# Side-chain replacements in a minibinder against a putative L-fucose mutarotase

The starting design was an 80-residue helical minibinder: SSEDEEAEEELLEYFDRRFPFMRDGAARALENLEDEEDYREALRELVEAAEREDEEEAYNILRKFMARVYQRNLRARARR

Its target was a putative L-fucose mutarotase from Eubacteriales: MLKNIPDIISPELMYALMNMGHGDEICFGDANFPADSMGQRVIRADGHKITELLDAVLQLLPLDSFVQKPCVLMDAPVGNEPAVWGKYDKIIRENDFAGAFKHGFEKVERFDFYDRAKECYAIVATGEYEGYSNIILKKGVIFK

Modelled complex:
């Protein structure tokens, strides 16, 4: 355990967050997401919900201010958007001091999401059971 | 003002052509500067950098104003 670092962040996850460059992406996949078949680097977090992981990760990971929408969701059928997206929105805005998330989420079709996930620096395999709860974050730069 | 809006539109068109990596960043920085004096300062400096065709200067200006937004938002959080 470390001072000022959320305990949920494993050594493997911390390694990825530190080694990602500006513009690299990290995907958080729900329990059904094909992380091992698609990911360049797969980090296991099977015991954790995506909201718990985001709440910790976004205290450390800056979002990219050089794109319109640094956070990407897998699109869901109209009227069937999972409630968890609202929780993501709140968590992101509470940590987005750079104002990178001003225009909200980019939503992409399922297979486009898979293509995007394959290009991510890492995919975090989680214990999130809500469907359409996958999210990709694009790393920005630190402002001092 | 409509003059500021026109200048911003022209600036972003220039960035899209000549500094495409920074086009979205410039739009975002100007949008996040809620103080009118900060907005006008940023717009003026970015226009001057564009007139000098100086991409490095434009990038440094963007980083400066993005940092100002960040610090203002941190102070606002601290007052809560």
């Amino acid at each position: 355990m470390l001072k000022n670092i959320p305990d949920i962040i494993s050594p493997e996850l911390m390694y990825a967050l530190m080694n990602m460059g500006h513009g690299d992406e990290i995907c958080f996949g729900d329990a059904n997401f094909p992380a091992d078949s698609m990911g360049q680097r797969v980090i296991r977090a099977d015991g954790h919900k995506i909201t718990e992981l985001l709440d910790a990760v976004l205290q450390l990971l800056p979002l990219d201010s050089f794109v319109q929408k640094p956070c990407v969701l897998m699109d869901a059928p109209v009227g069937n958007e999972p409630a968890v997206w609202g929780k993501y929105d709140k968590i992101i805005r509470e940590n987005d001091f750079a104002g990178a998330f001003k225009h909200g989420f980019e939503k992409v079709e399922r297979f486009d999401f898979y293509d995007r996930a394959k290009e991510c620096y890492a995919i975090v395999a989680t214990g999130e059971y809500e469907g359409y709860s996958n999210i990709i974050l694009k790393k920005g730069v630190i402002f001092k | 003002s409509s003059e500021d809006e026109e200048a911003e539109e022209e600036l972003l068109e220039y960035f899209d052509r000549r500094f495409p990596f920074m086009r979205d960043g410039a739009a975002r920085a100007l949008e996040n500067l809620e103080d009118e004096e900060d907005y006008r300062e940023a717009l003026r400096e970015l226009v001057e950098a564009a007139e000098r065709e100086d991409e490095e200067e434009a990038y440094n200006i963007l980083r400066k104003f993005m940092a100002r937004v960040y610090q203002r938002n941190l102070r606002a959080r601290a007052r809560r």

The binder laid two helices against a surface made mostly of loops. On helix 2, Asp24 and Arg28 met target Val67 and Gln68, while Glu31 and Asn32 reached the target loop running from Ala98 to His103. Helix 4 lay across target Phe66, Phe97 and Phe143, with binder Met66 and Tyr70 in the middle.

No experiments stand behind these structures or outcomes; all are predictions. Each candidate was built on the running best, initially the starting design, and compared with it.

1. The candidate carrying D24M, R28L and N32Y was predicted to associate far less readily than the starting design. It could not be placed reliably on the target. Binder Arg28 and Asn32 had both hydrogen-bonded to target backbone, which more hydrophobic side chains may have left unsatisfied, but no single replacement could be blamed.

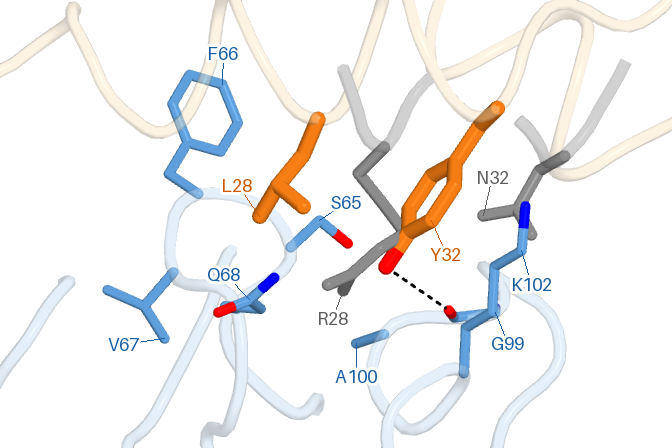
R28L and N32Y near target Val67, Gln68 and Gly99, with old side chains in gray, new ones in orange and target residues in blue. Only one of the repeated predictions is pictured each time, with dashes for its possible hydrogen bonds; a bond that most other predictions lack is treated as absent in the text.

2. With R28N introduced, binding was predicted to improve greatly. The arginine had bonded to the backbone of target Val67 and Gln68. Asparagine bonded to the backbone of target Ser65 and Val67 and to the Gln68 side chain, although binder Asn32 lost its bond to target Ala98. A short amide, able to both donate and accept hydrogen bonds, apparently suited this loop. This became the running best.

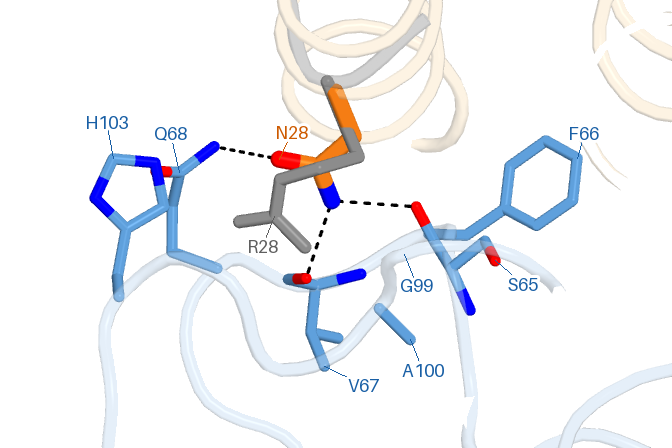
R28N beside target Ser65, Val67 and Gln68.

3. Predicted affinity for the F21E, M22L and R75A candidate went up. Binder Leu22 packed against target Phe66, which methionine had only grazed. Binder position 21 still just brushed that ring, and position 75 had no lasting contact in either form. The leucine offered the likeliest explanation, though it was not tested alone. All three replacements were carried forward.

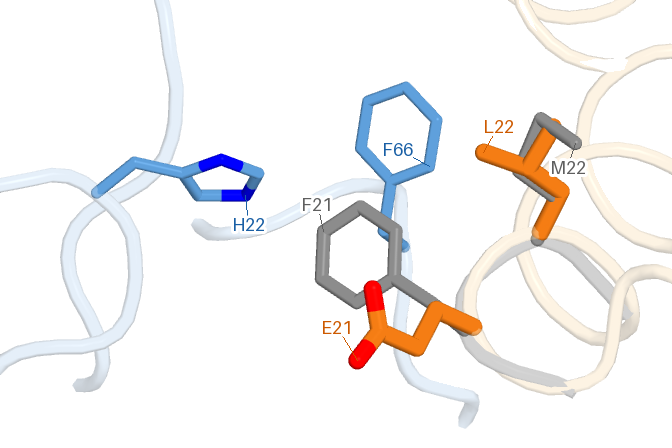
M22L and F21E with target His22 and Phe66.

4. The predictions indicated that E21P, D24N and L74M would compromise binding. Binder Asn24 lay against target Phe66 and Val67, and Met74 kept the contact with target Phe97. However, binder Leu22 lost its packing and Asn28 its bonds to target backbone, perhaps because proline disturbed helix 2. The candidate was set aside.

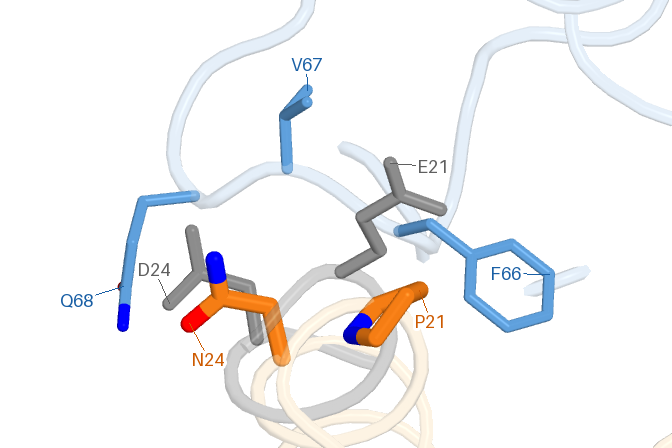
D24N and E21P near target Phe66, Val67 and Gln68.

5. The M66P candidate was modelled as associating far less readily than the running best. Binder Met66 had rested against target Ser65, Phe66 and Phe143; with proline, no dependable arrangement emerged. Proline lacks the backbone hydrogen that a helix needs, so it probably distorted helix 4 as well as removing packing.

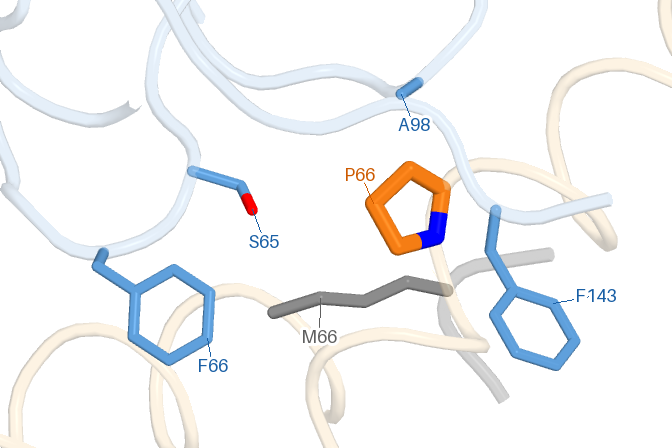
M66P facing target Ser65, Phe66 and Phe143.

6. When D24V, N28Q and N32T were introduced, computed binding weakened sharply. Binder Val24 added contact with target Phe66, but Gln28 missed the backbone of target Ser65, and Thr32 lost the bond to target Gly99. Binder Met66 also slipped off target Ser65 and Phe66. The losses suggested that backbone bonding depended on side-chain length and shape as well as polarity.

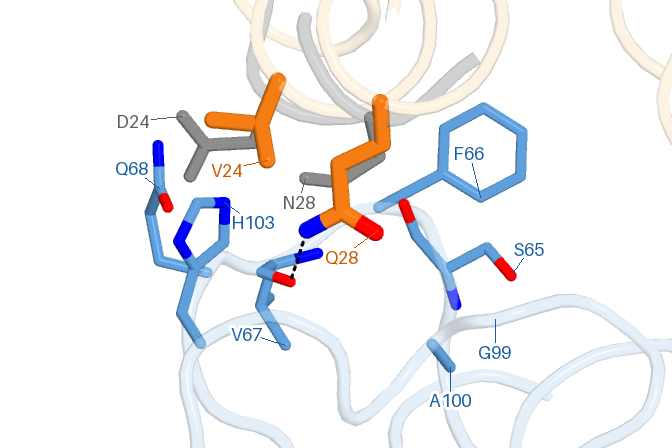
D24V and N28Q along the target loop from Ser65 to Gln68.

7. Predicted affinity for the D24G candidate stayed about the same. Aspartate had leaned on target Val67 and Gln68, whereas glycine only skimmed target Ser65 and Phe66. Binder Leu62 and Ala67 picked up contacts with target Phe66 and Phe143, respectively. Either these compensated or the aspartate contributed little. The running best kept Asp24.

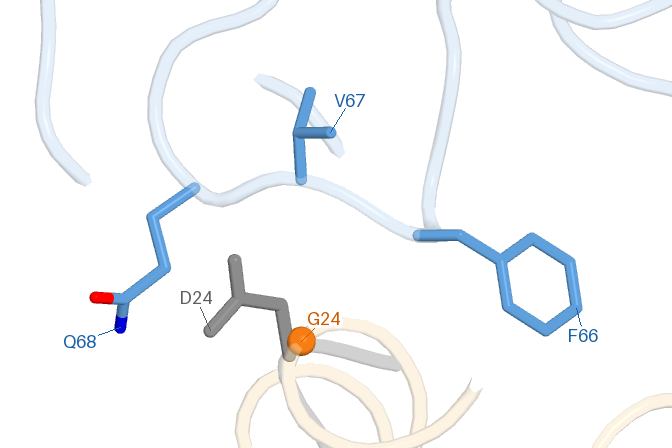
D24G beside target Phe66, Val67 and Gln68.

8. Making G25A and R63L was expected to leave binding essentially untouched. Both new side chains met target Phe66, and binder Gln71 gained a bond to the backbone of target Lys144. In exchange, the arginine's bond to the backbone of target Ile142 disappeared, as did binder Tyr70's contact with target Ala98. Gains and losses may have cancelled, and neither replacement was kept.

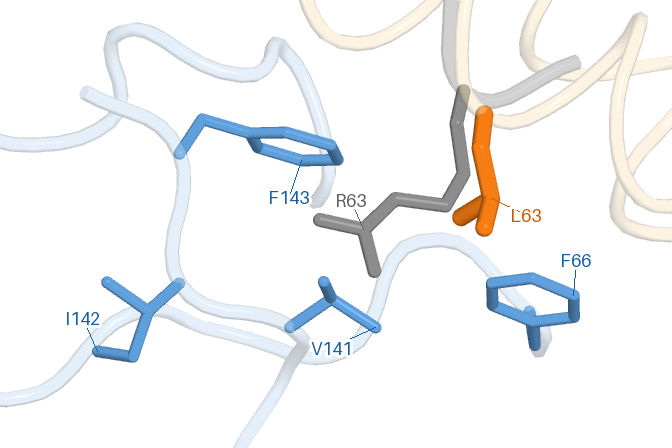
R63L among target Phe66, Val141, Ile142 and Phe143.

9. The candidate with L22P, E31M and Y70F was predicted to associate much less readily, and its position on the target was uncertain. Proline replaced a helical leucine that had touched target Phe66, methionine was ill suited to glutamate's bond with target His103, and phenylalanine lacked tyrosine's hydroxyl. Proline was a natural suspect, but the effects could not be separated.

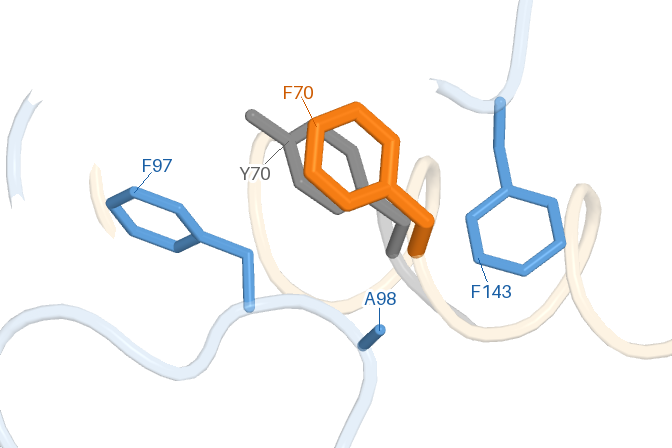
Y70F against target Phe97, Ala98 and Phe143.

10. With G25S, E31K and M66V in the binder, binding was predicted to weaken greatly. No trustworthy complex was obtained, leaving only chemical inference. Binder Lys31 would have brought positive charge near target Lys102, and valine, short and less comfortable in a helix, may not have filled the space left by binder Met66.

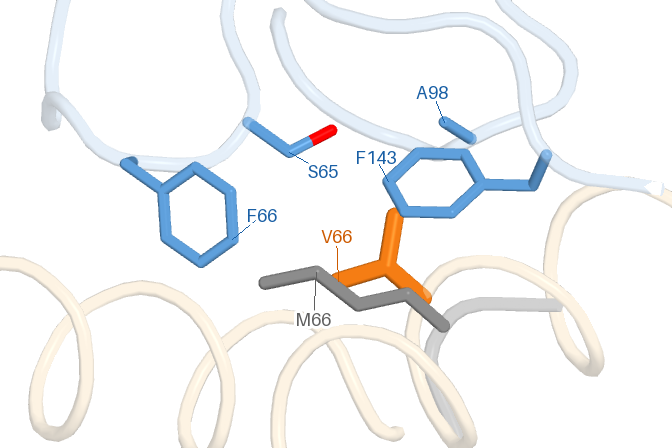
M66V near target Ser65, Phe66 and Phe143.

11. Predicted affinity for the E31D candidate hardly moved. Like glutamate, aspartate lay against target Lys102 and bonded to target His103, and it added a backbone-mediated hydrogen bond with that lysine. Either acid seemed adequate beside this basic patch, and binder Glu31 remained.

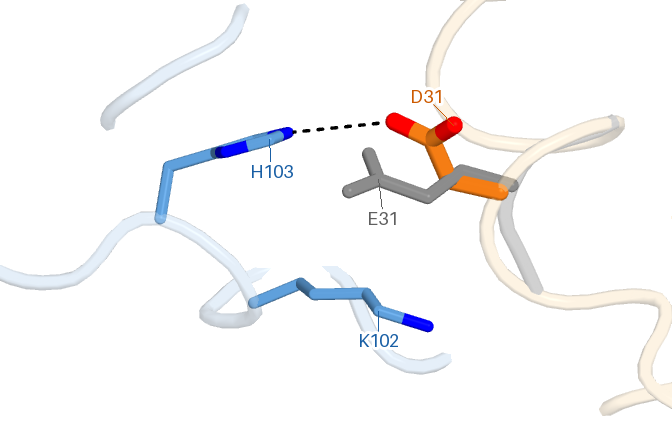
E31D beside target Lys102 and His103.

12. The modelling suggested that F65Y and M66N would impair binding. Binder position 65 had no stable target contact with either ring. Binder Asn66 still reached target Phe143 but gave up methionine's packing on target Ser65 and Phe66. A short polar group was plausibly a poor match for this aromatic patch, although an effect of the tyrosine within the binder could not be excluded.

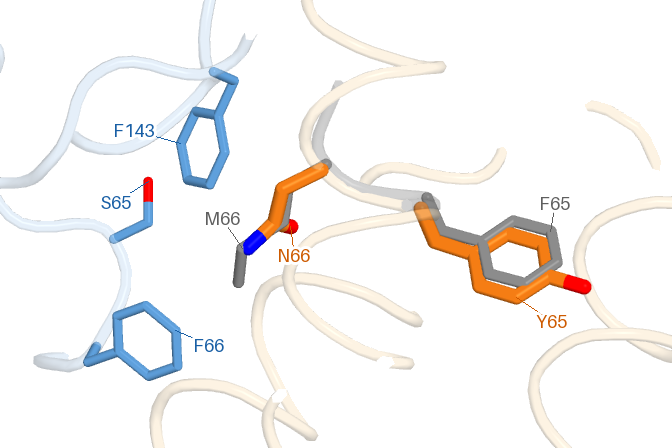
M66N and F65Y with target Ser65, Phe66 and Phe143.

13. The R63M and M66L candidate was predicted to associate more readily than the running best. Binder Met63 traded arginine's bond to the backbone of target Ile142 for packing against target Phe66, Val141 and Phe143. Binder Leu66 preserved its predecessor's contacts, while Leu62 and Ala67 settled onto the same two target rings. Broader hydrophobic coverage probably explained the gain, and the pair was carried forward together.

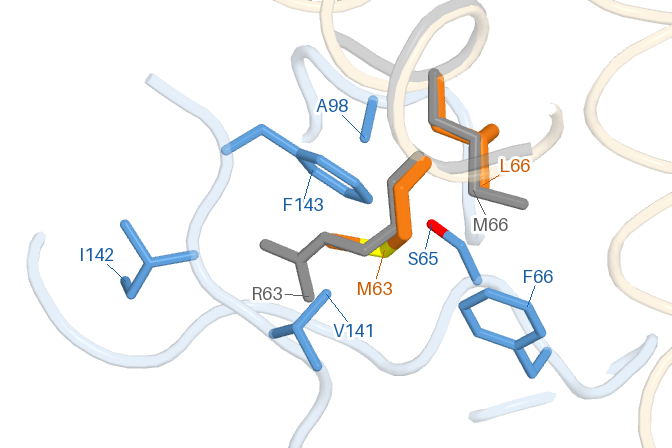
M66L and R63M among target Ser65, Phe66, Val141 and Phe143.

14. Once S2P and R77K were introduced, computed binding stayed about level. Binder position 2, on helix 1, lay outside the interface. Binder Lys77 still rested on target Phe97 but lacked arginine's bond to the backbone of target Glu94, suggesting that this bond mattered little. Neither replacement was retained.

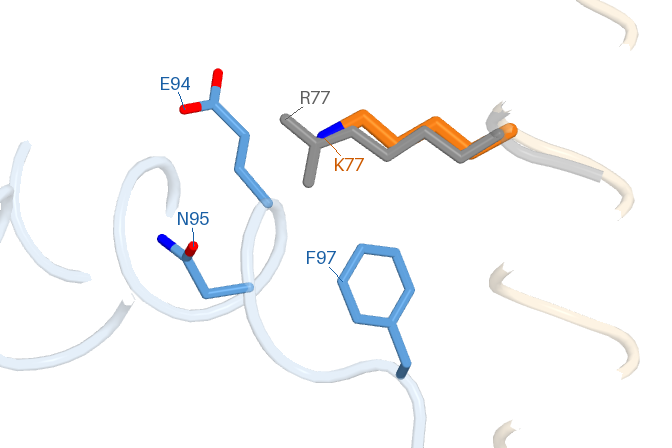
R77K near target Glu94 and Phe97.

15. Predicted affinity for the L22Y, N73Y and L74I candidate fell steeply, and no convincing binding geometry was found. Binder Asn73 had bonded to the backbone of target Phe97, binder Leu74 had touched the same residue, and Leu22 had met target Phe66. The bulky tyrosines may have crowded these sites, but there were no contacts to confirm it.

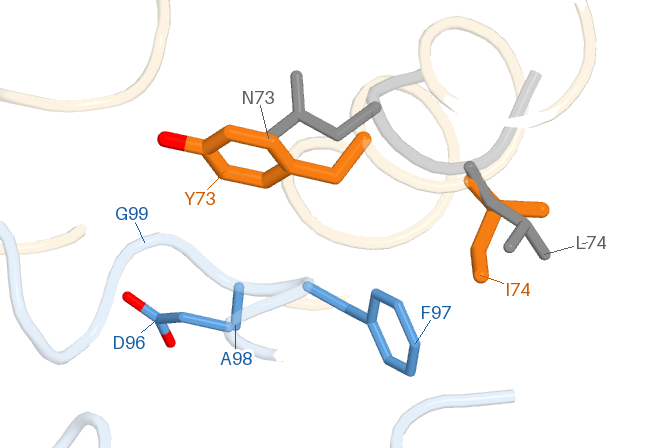
N73Y and L74I along the target loop from Asp96 to Gly99.

16. Made alone, L74I was expected to leave binding much as it was. Isoleucine covered target Phe97 as leucine had, so the different branching appeared tolerable. This pointed to one or both tyrosines as the source of the previous candidate's decline. The running best kept Leu74.

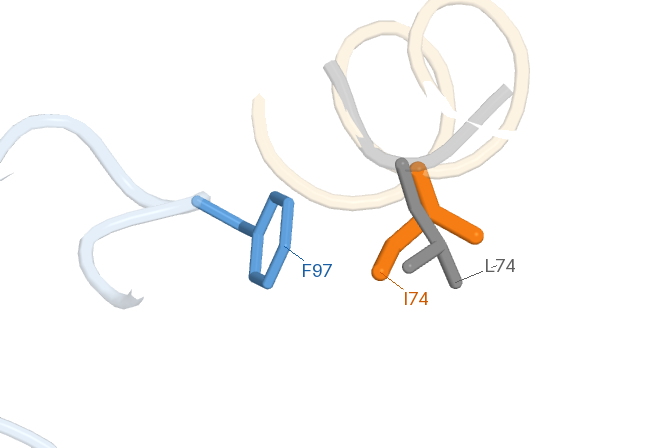
L74I against target Phe97.

17. The candidate bearing N28R, N32G and L66V was computed to associate far less readily, and its placement was unreliable. It restored the arginine that had fared much worse than asparagine at binder position 28, removed the side chain beside target Gly99, and shortened the one between target Phe66 and Phe143. Each could have contributed.

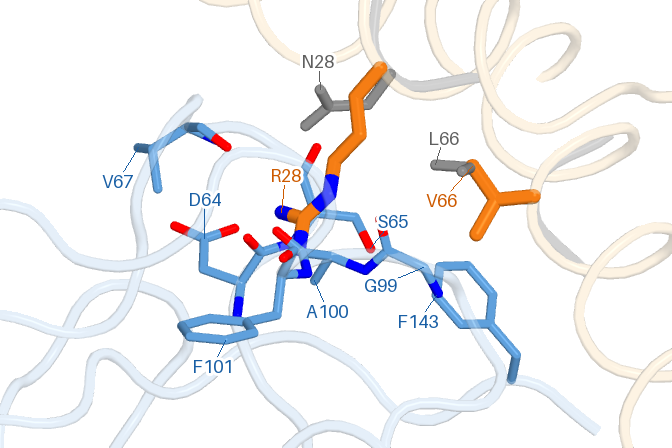
N28R and L66V, laid onto the earlier design's pose, near target Ser65, Val67 and Phe143.

18. With E21F, N32S and Y70M introduced, binding was predicted to weaken markedly. Binder Phe21 only grazed target Phe66, as glutamate had, and Met70 kept tyrosine's partners, target Phe97, Ala98 and Phe143. Binder Ser32 bonded to target Lys102 in place of the Gly99 backbone. The lost backbone bond, the missing aromatic ring or both may have been responsible.

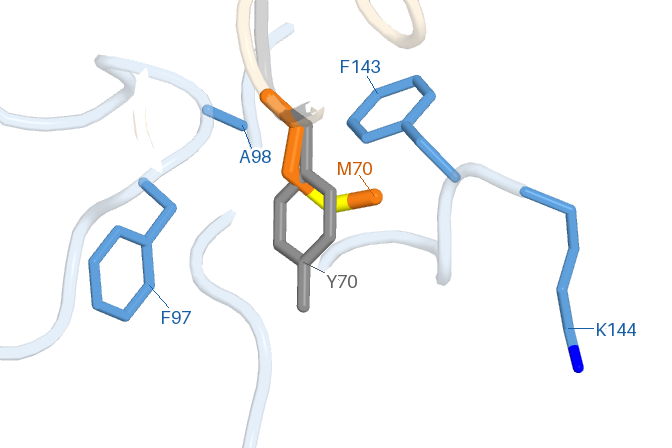
Y70M among target Phe97, Ala98 and Phe143.

19. Predicted affinity for the N60Q and Q71E candidate was about unchanged. Binder position 60 made no persistent contact before or after. Binder Gln71 had touched target Lys144 and bonded to its backbone, and glutamate did neither. That lysine ends the target chain, where mobility may make contacts worth little. The replacements were not kept.

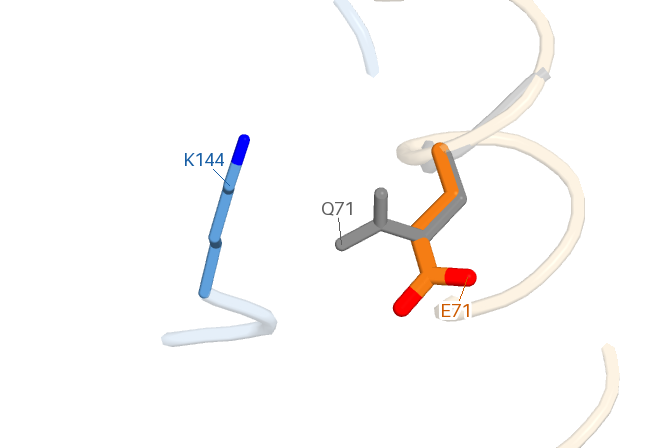
Q71E beside target Lys144.

The best design overall was candidate 13, which carried F21E, M22L, R28N, R63M, M66L and R75A and was predicted to bind far better than the starting design.

Its sequence was: SSEDEEAEEELLEYFDRRFPELRDGAANALENLEDEEDYREALRELVEAAEREDEEEAYNILMKFLARVYQRNLAARARR

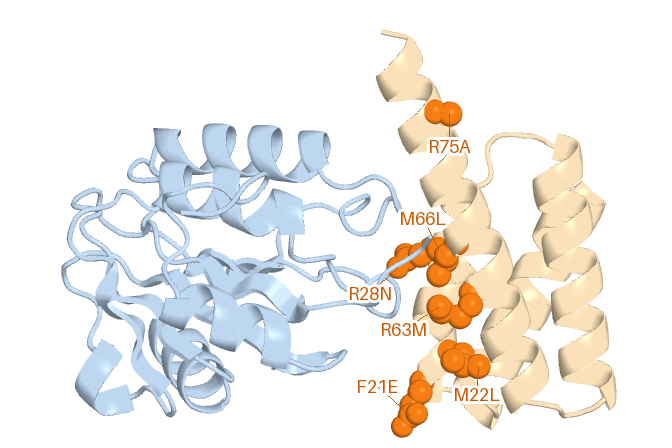
The final complex, with the target in pale blue, the binder in pale orange and side chains that differ from the start as orange spheres.

On helix 2, the predictions favored short polar side chains matched to the target's loop backbone. Binder Asn28, bonding to target Ser65, Val67 and Gln68, was the clearest case, because it gave a large gain on its own. Binder Asn32 also appeared worth keeping against target Gly99, although it was only ever replaced alongside other residues. Either acid served at binder position 31, next to target Lys102 and His103.

Over target Phe66, Val141 and Phe143, the predictions favored hydrophobic side chains with enough reach, supplied by binder Leu22, Met63 and Leu66. Binder Tyr70 bridged to target Phe97, where binder Asn73 bonded to the backbone and either leucine or isoleucine served at position 74. The contacts of binder Asp24 and Gln71, and the hydrogen bond from Arg77, seemed dispensable.

The predictions argued against proline in the contacting helices, most directly at binder position 66. More tentatively, since these replacements came in groups, they also disfavored valine or asparagine at that position, lysine at 31, and bulky substitutes for the asparagines that held the target's backbone.